The target is a DNA methyltransferase from Halobacteria, possibly a single domain of the protein. The site is built largely from loops, with contributions from helices and strands, and mixes tyrosines and prolines with charged residues. The binder is a nanobody with three recognition loops, CDR1 to CDR3, on a supporting framework.

Target sequence: MQTHLSLAYDYRTPTPPDLDDDIRTPHALVETFLREYTDPGDTVFDPFAGYGTTLRVAERLDRTPYGLEYETDRVEYITEHVDAPANVRQGDVREFDGDWLPPIDCCFTSPPFMVRADHRNPFRNYTGESSYDQYLDDVEAAFGRVASVLAPGGHAVVDIVNMKYERRVTPLAWDVADRVGNVLDFEGEVVVAWESVAGDGPLDADRDASVADPTGGVYGYGYDHSYCLVFRNPEN

Starting nanobody: QVQLVESGGGLVQPGGRLRLSCAASGFLFAFFNMQWYRQSPGTERELVAAISAGGGKTDYGDSVKGRFTISRDNAKTTVYLEMNSLKPEDTATYYCSAFFYQGDYWGRGTQVTVSS

Computed backbone of the complex, before any changes:
């Protein structure tokens, strides 16, 4: 695996929900890592399945996907759009029962984000009675559960980003790497640069993120890049 | 839970005006560029307008430039589309969207019909 990837995006051409061959943004990212860390027939798990992008890409690549999603309406969406709806369940990643899962060869996921100054912890339904440190404890607990279902030598790939809010930085990618490194072996990061395709629009012209400008960058996080953190479950 | 809820659509005569709203919840709204797209039956979705996370940069589809204005209120987690000088060609379902790594989040849409 290269330690740097460039992927394209274009806000002017929306990604249809059901594109098999159009791998613009998260499909291309997921596909790149699934091809590196899995073979056809391998098991793939997304503990933060969202709308099921990882699961659908895994099916397209002839992998067997499994998914966990907390929001029931998102689970309903996923089960309408995947070939194996019985492999998707509602649940909390910090405490789910893994008995329904085979040994997982690869986890690919993007956990919910929190800024340091925000007291709304996504693991606590954004209630605002929490802290960034408690959010990081919840991240560690979640990936401790993921570690328990990974096959020996299996991988977990965490798609994550550092975030600028006003003039303050939440180094989320570094803090998550540190906490998940307590429960899985951290192998390293891959920097993912996000490039606008044929970009001459006003938002494209302001693509260069600035250290001082929190509104710069392709995704509005104040960066032109994100990270994929690669972890391994040790061999027995 | 991420939600995007559009409102403000309806029936309006040519030359009229409407203001669409999109209420957002369940994500760090101030960190995301927001978009309005539209789709008529039998067509692909097309960009109407986009606005940067901080609100300082905007972009528009060629057919609406000069007639539509996108804006946002990060304190209310809401994005707006002010639509002026409406034409029958503007008849479509209008969608609010935010781009994420795992895929786009989309609202259910609000119908705009421009007819005499």
């Amino acid at each position: 695996m290269q330690t740097h990837l460039s992927l394209a995006y274009d806000y002017r051409t929306p990604t249809p929900p059901d594109l098999d061959d159009d791998i613009r943004t998260p499909h291309a990212l997921v596909e790149t890592f699934l091809r590196e860390y899995t073979d056809p027939g391998d098991t793939v798990f997304d503990p933060f399945a969202g709308y099921g992008t990882t699961l659908r890409v895994a099916e397209r690549l002839d992998r067997t996907p499994y998914g966990l999603e907390y929001e029931t309406d998102r689970v309903e969406y996923i089960t309408e759009h995947v070939d194996a709806p019985a492999n998707v369940r509602q649940g909390d990643v910090r405490e789910f029962d893994g008995d329904w899962l085979p040994p997982i060869d690869c986890c690919f996921t993007s956990p919910p984000f929190m800024v340091r100054a925000d007291h709304r912890n996504p693991f606590r339904n954004y209630t605002g009675e929490s802290s960034y440190d408690q959010y990081l404890d919840d991240v560690e607990a979640a990936f401790g559960r993921v570690a328990s279902v990974l096959a020996p030598g299996g991988h977990a790939v965490v798609d994550i980003v550092n975030m600028k809010y006003e003039r303050r930085v939440t180094p989320l990618a570094w803090d998550v790497a540190d906490r998940v490194g307590n429960v899985l072996d951290f192998e390293g990061e891959v920097v993912v640069a996000w490039e606008s395709v044929a970009g001459d629009g006003p938002l494209d012209a302001d693509r260069d993120a600035s250290v001082a400008d929190p509104t710069g960058g392709v995704y509005g996080y104040g960066y032109d890049h994100s990270y994929c953190l690669v972890f391994r479950n040790p061999e027995n | 839970q991420v939600q995007l809820v559009e409102s403000g659509g309806g029936l309006v005569q040519p030359g009229g005006r409407l203001r669409l709203s999109c209420a957002a919840s369940g994500f760090l709204f101030a960190f995301f560029n927001m978009q309005w797209y539209r789709q008529s039956p039998g067509t692909e979705r097309e960009l109407v307008a986009a606005i940067s996370a901080g609100g300082g940069k905007t972009d528009y589809g060629d057919s609406v430039k000069g007639r539509f204005t996108i804006s946002r209120d990060n304190a209310k987690t809401t994005v707006y589309l002010e639509m002026n000088s409406l034409k029958p060609e503007d008849t479509a379902t209008y969608y609010c969207s935010a781009f994420f790594y795992q895929g786009d989040y989309w609202g259910r849409g609000t119908q705009v019909t421009v007819s005499s």

Numbering runs sequentially along each chain, not by an antibody scheme. Residues written like Y11 are the target's unless called the binder's, and substitutions are always in the binder. Every structure and binding outcome here is computed, not measured.

Trial 1 changes D to W at position 59 in CDR2 and F to A at position 100 in CDR3. Predicted binding goes down relative to the starting design, the current lead. The aspartate hydrogen-bonds to Y11 and forms a salt bridge with R12, while the phenylalanine has no steady partner. The variant cannot be placed reliably, perhaps because this arrangement depends on the charge pair.

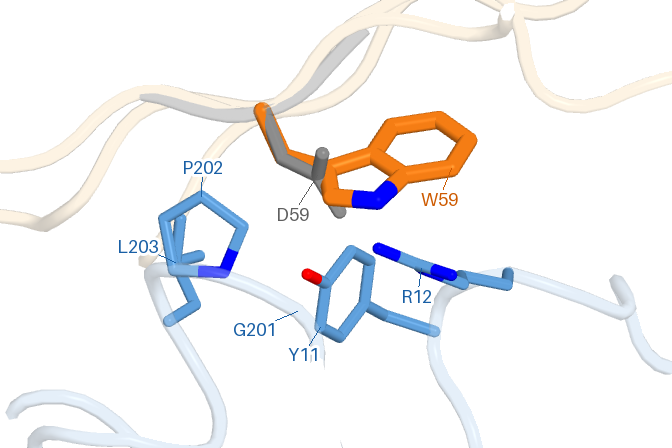
D to W at position 59 is overlaid on the earlier pose near Y11, R12 and P202, with the old side chain gray, the new one orange and target residues blue. Here and below, any dashes link polar atoms that lie close in one sampled model; the text follows the consensus of the predictions, so the two can differ.

Trial 2 changes A to W at position 50 in CDR2 and, in CDR3, F to K at 99, Q to T at 102 and Y to I at 105. The variant is predicted to underperform the current lead. The original residues meet Y11, Y219, S110 and Y51, respectively. With so much disturbed and no dependable model, no single cause emerges.

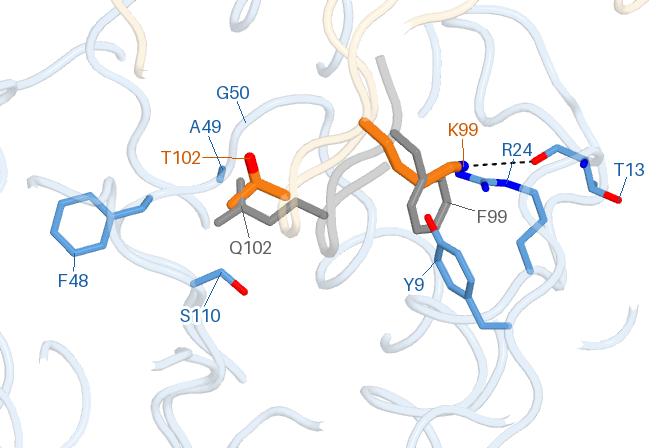
Q to T at position 102 and F to K at 99 appear with Y9, R24 and S110.

Trial 3 combines D to W at position 59 with F to I at position 99. Computed affinity falls. The salt bridge to R12 is again forfeited, as is the ring against Y219, and the placement is uncertain.

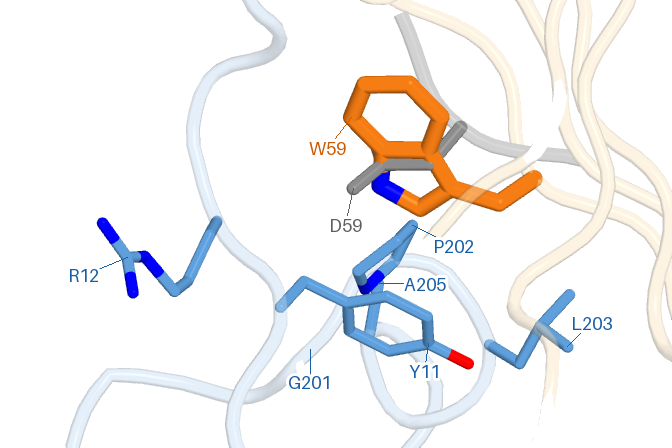
D to W at position 59 appears with Y11, R12 and P202.

Trial 4 changes N to H at position 33 in CDR1, G to F at 54 in CDR2, F to N at 100 and Q to I at 102. The modelled binder holds the target less firmly. The original asparagine hydrogen-bonds to the backbone of V218, and the glutamine's backbone to T53. Whether these bonds survive is unknown, since no convincing complex forms.

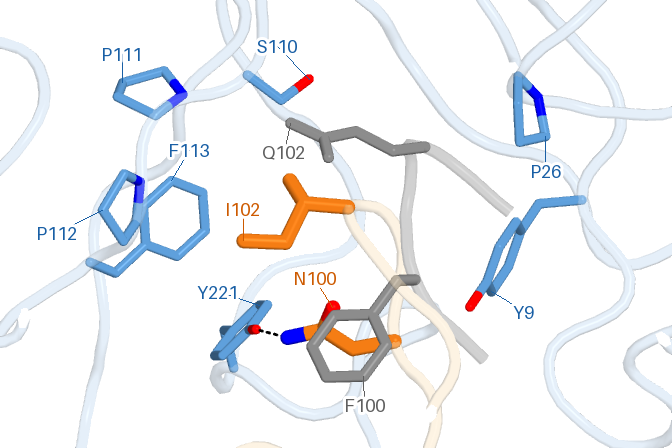
Q to I at position 102 and F to N at 100 appear with S110, F113 and Y221.

Trial 5 changes F to L at position 99, Y to L at 101, Q to E at 102 and Y to N at 105. This mutant is expected to bind less avidly than the current lead. CDR3 loses much of its aromatic surface, including the tyrosine lying against F113, D159, V161 and Y219. That may be costly, but the model is too uncertain to tell.

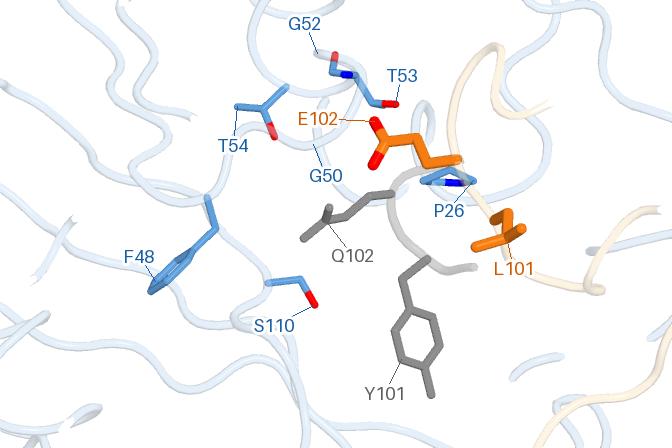
Y to L at position 101 and Q to E at 102 are overlaid on the earlier pose near P26, T53 and S110.

Trial 6 changes G to D at position 26 in CDR1 and Y to K at position 101. The predicted result is a gain, making this the current lead. Where glycine offered a backbone hydrogen bond to Y126, aspartate rests against both Y126 and R120. The positive arginine may offset the like charge of nearby D118. The lysine meets Y9 and Y219.

The whole nanobody also shifts. Its framework gives up contacts with Y11 and P14, while its N-terminal residues gain hydrogen bonds to Y126 and E71. The benefit may lie in this new seating, and neither substitution can claim it alone.

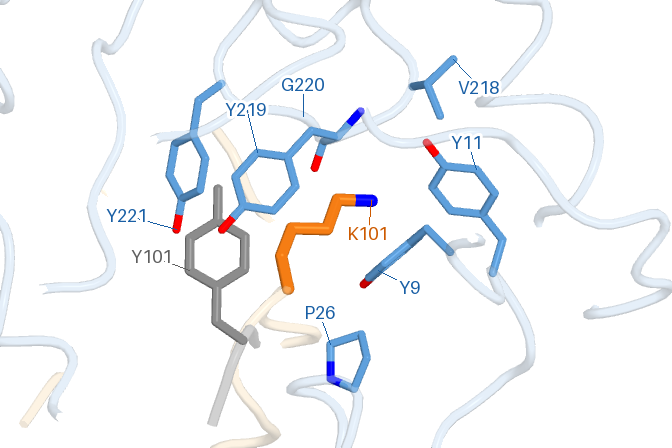
Y to K at position 101 appears with Y9, Y219 and Y221.

Trial 7 changes D to Y at position 26, I to M at 51 in CDR2, F to Q at 99 and G to F at 103 in CDR3. Predicted binding drops sharply. The aspartate beside R120 is gone, as is the ring now lying against Y11, P14 and R24. Either could matter, but there is no trustworthy structure to inspect.

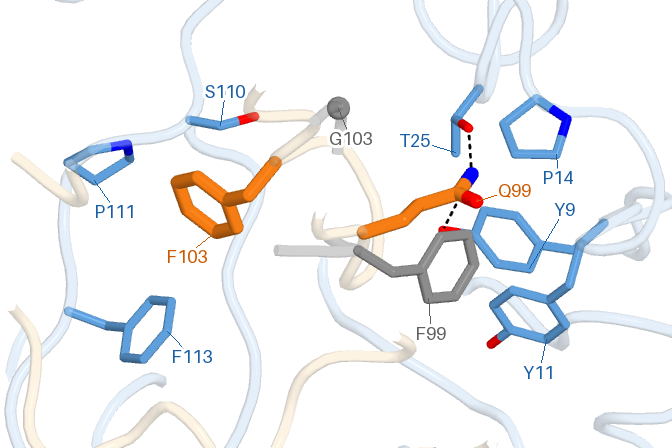
F to Q at position 99 and G to F at 103 appear with Y11, P14 and F113.

Trial 8 changes A to V at position 30 in CDR1, D to W at 59 and F to A at 100. The variant is predicted to outperform the current lead and replaces it. Position 30 still meets Y165, position 59 still meets P202, and position 100 remains peripheral, so the contacts do not explain the gain. Notice, though, that two of these substitutions lost in trial 1. Since the shift, the aspartate has had no salt bridge to sacrifice, which may leave tryptophan free to cover the nonpolar proline.

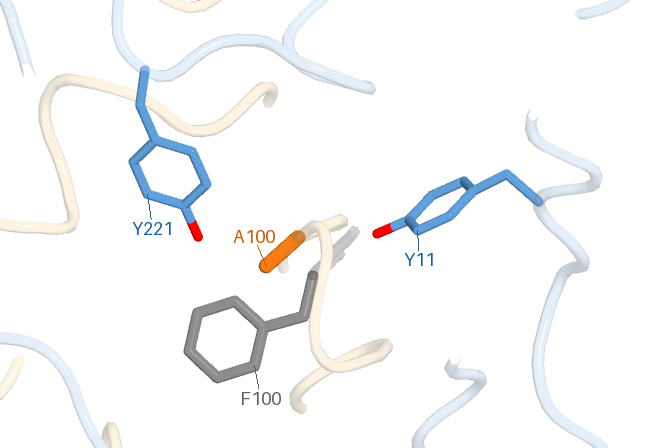
F to A at position 100 appears with Y11 and Y221.

Trial 9 changes V to Y at position 30 and G to K at 103. Computed affinity falls steeply. The tyrosine keeps Y165, while the lysine reaches F113 and hydrogen-bonds to the backbones of S110 and P111. However, the binder moves, and its residues 25 and 27 lose contacts with Y126 and D118. New bonds apparently need not repay a displaced CDR1.

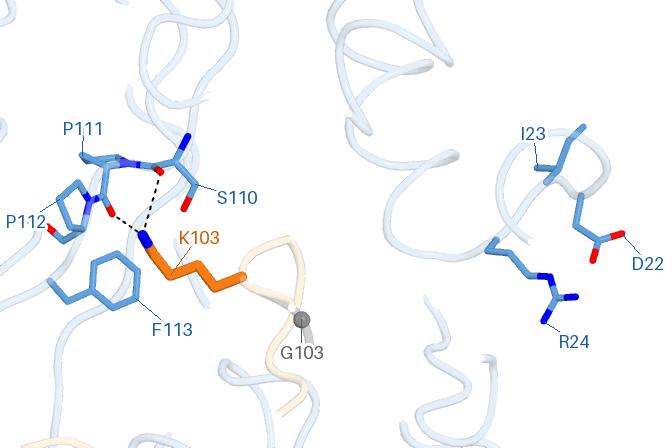
G to K at position 103 appears with S110, P111 and F113.

Trial 10 changes N to W at position 33 and D to H at 104 in CDR3. The modelled binder holds the target about as firmly, and the current lead stays. Position 33 loses L203, but the tryptophan at 59 picks it up, possibly compensating. Histidine meets P14 as aspartate did.

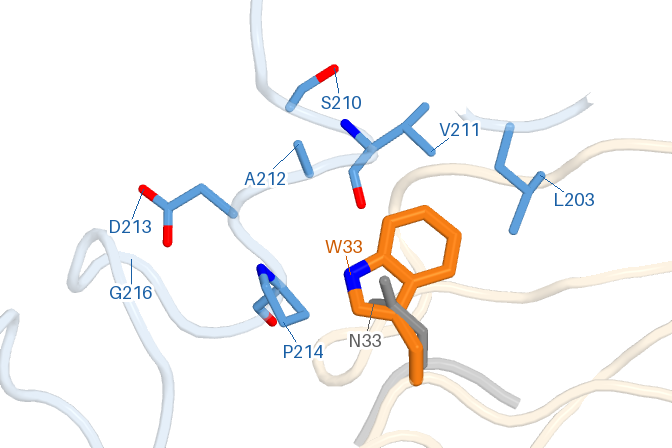
N to W at position 33 appears with L203, A212 and P214.

Trial 11 changes I to S at position 51 and D to A at 104. This mutant is expected to bind more avidly and becomes the current lead. Position 51 only grazes L203 either way. Position 104 trades contact with P14 for a backbone hydrogen bond to Y51, so a small, neutral side chain may let the main chain approach.

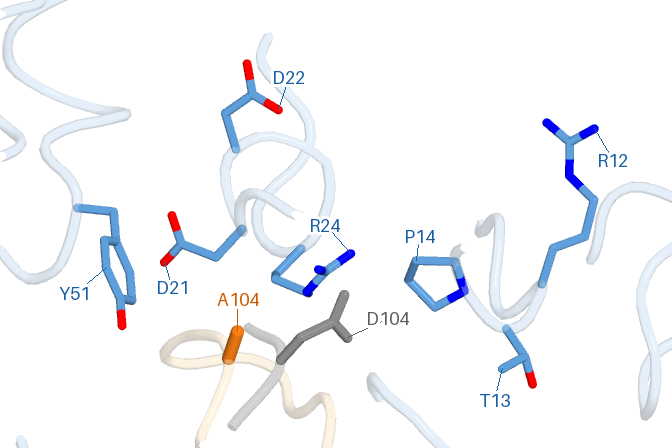
D to A at position 104 appears with P14, R24 and Y51.

Trial 12 changes F to I at position 99, Q to A at 102 and G to E at 103. The predicted result is parity, so none is kept. Isoleucine preserves the contact with P14. Alanine gives up glutamine's contact with F113 and hydrogen bond to Y221 but meets P26, while glutamate finds no lasting partner.

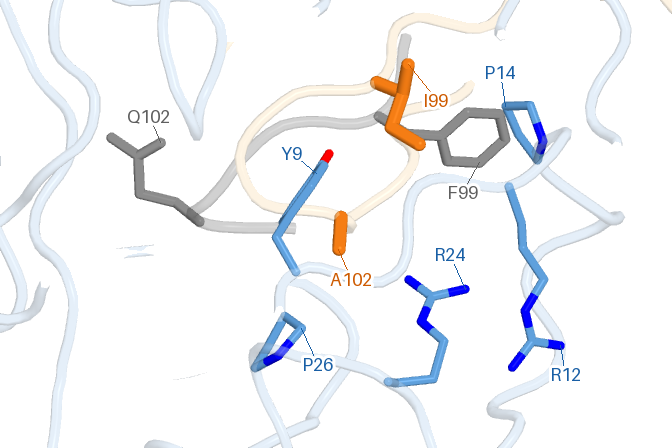
Q to A at position 102 and F to I at 99 appear with P14, R24 and P26, the old binder overlaid on the new pose.

Trial 13 changes L to T at position 28 and F to M at 32, both in CDR1, with Q to L at 102 and G to E at 103. Predicted binding goes up, and the variant becomes the current lead. CDR1 sheds contacts at these positions with M163 and Y221, but leucine settles among T25, P26, W194 and Y219, a largely nonpolar group suited to it. Glutamate now hydrogen-bonds to the backbone of Y51, as does the main chain of the binder's W106. The CDR3 changes plausibly work together, though neither is tested alone.

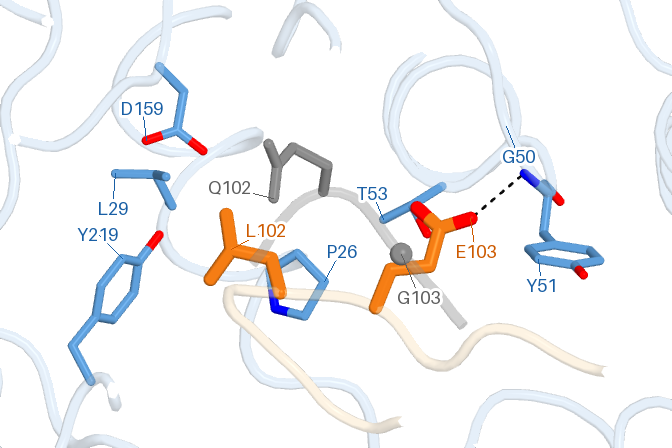
Q to L at position 102 and G to E at 103 appear with P26, Y51 and Y219, the old binder overlaid on the new pose.

Trial 14 changes F to I at position 99 and L to A at 102. The variant's predicted binding parallels the current lead, which is retained. Isoleucine touches Y11 as well as P14, alanine exchanges leucine's partners for Y9, and the binder's R108 gains a salt bridge with D73. The leucine therefore seems replaceable, at least with these compensations.

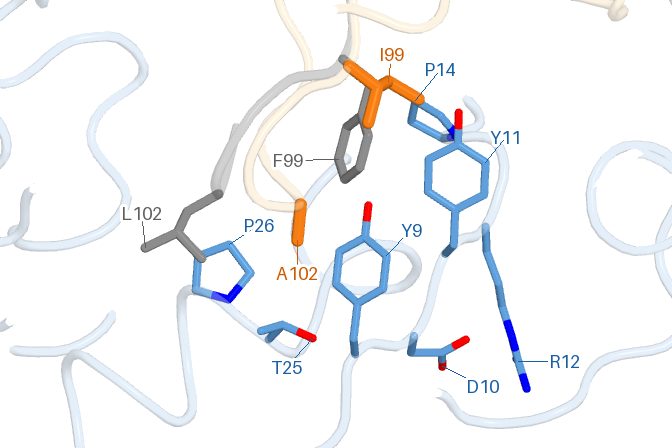
L to A at position 102 and F to I at 99 appear with Y9, P14 and P26.

Trial 15 changes D to E at position 26, N to G at 33 and L to F at 102. Computed affinity falls a long way. Glutamate hydrogen-bonds to Y126 but leaves R120, and glycine loses L203. Phenylalanine keeps P26 and W194 but not T25 or Y219. The ring may be too bulky, or aspartate's shorter reach may matter.

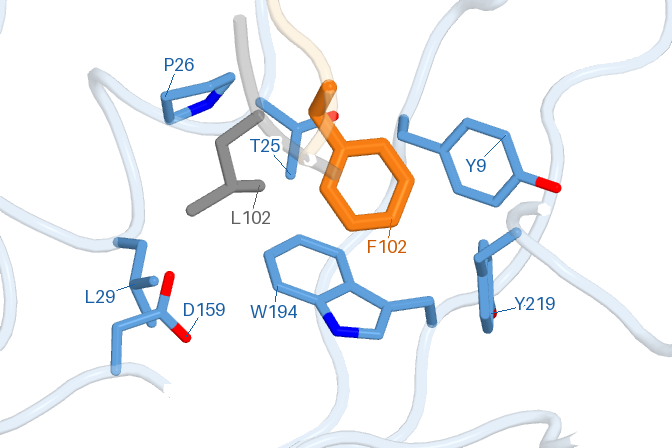
L to F at position 102 appears with P26, W194 and Y219.

Trial 16 changes D to Y at position 26 and A to V at 104. The modelled binder holds the target far less firmly. Tyrosine keeps Y126 but loses R120, and the binder's first two residues lose their backbone hydrogen bonds to Y126. Valine only brushes Y51. Suspicion falls on position 26, although the valine could contribute.

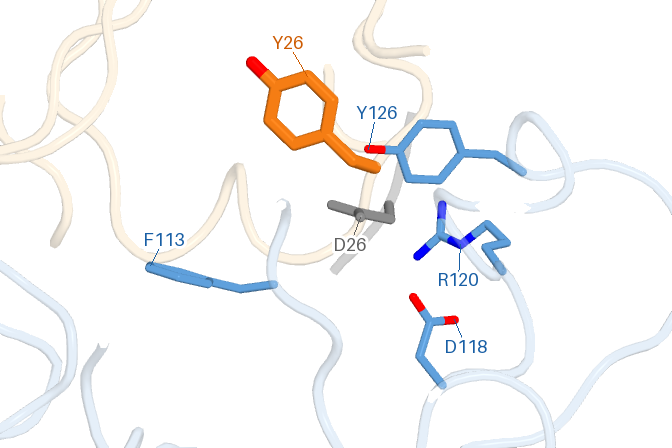
D to Y at position 26 appears with D118, R120 and Y126.

Trial 17 changes S to I at position 51 and F to I at 99. This mutant is expected to bind about as avidly as the current lead and is not kept. Both positions retain their partners, L203 faintly and P14 directly. Restoring isoleucine at 51 with little effect hints that trial 11 owed more to position 104.

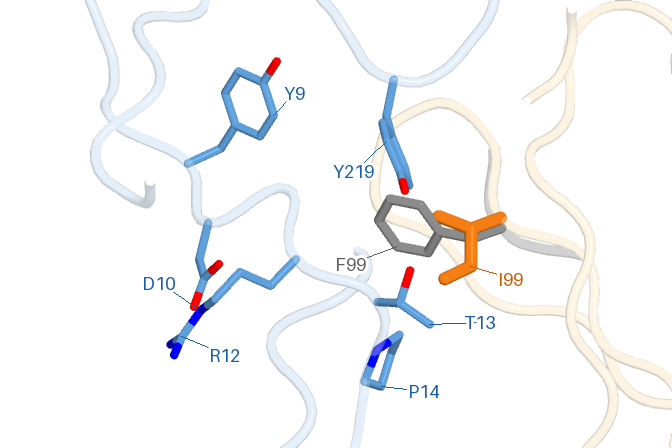
F to I at position 99 appears with T13, P14 and Y219.

The best design is the one from trial 13, which also carries the substitutions of trials 6, 8 and 11. It is predicted to bind far better than the starting nanobody, and its interface is modelled with confidence.

Final nanobody: QVQLVESGGGLVQPGGRLRLSCAASDFTFVFMNMQWYRQSPGTERELVAASSAGGGKTWYGDSVKGRFTISRDNAKTTVYLEMNSLKPEDTATYYCSAFAKLEAYWGRGTQVTVSS

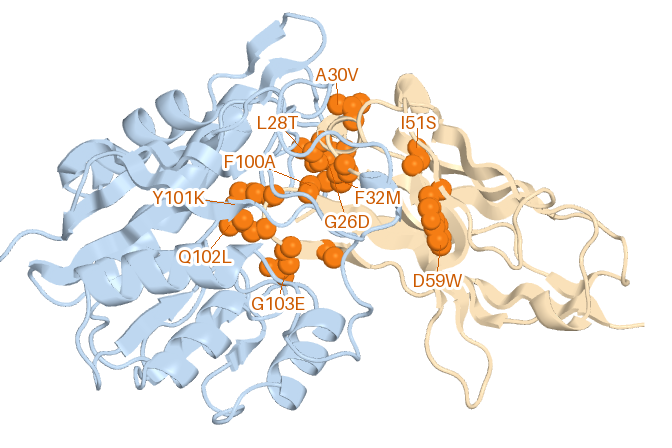
The final complex shows the target in pale blue and the binder in pale orange, with side chains that differ from the start as orange spheres.

The predictions favor a binder whose N-terminus and CDR1 sit against Y126, R120 and D118, with a short acidic side chain at position 26. Every variant replacing that aspartate fares much worse, though always alongside other substitutions. The favored design also has a modest nonpolar residue at 30 and an aromatic ring at 31 against Y165, plus tryptophan at 59 over P202.

In CDR3, the models favor a hydrophobic residue at 99 against P14, either phenylalanine or isoleucine. Lysine at 101 ends up among F113, Y219 and Y221, forming a salt bridge with D159. Position 102 accepts leucine or alanine, glutamate at 103 can bond to the backbone of Y51, and alanine suits 104. The changes to approach cautiously, each seen only in combination, are large rings at 30, 102 or 103, lysine at 103, and anything that pulls the start of the binder away from Y126.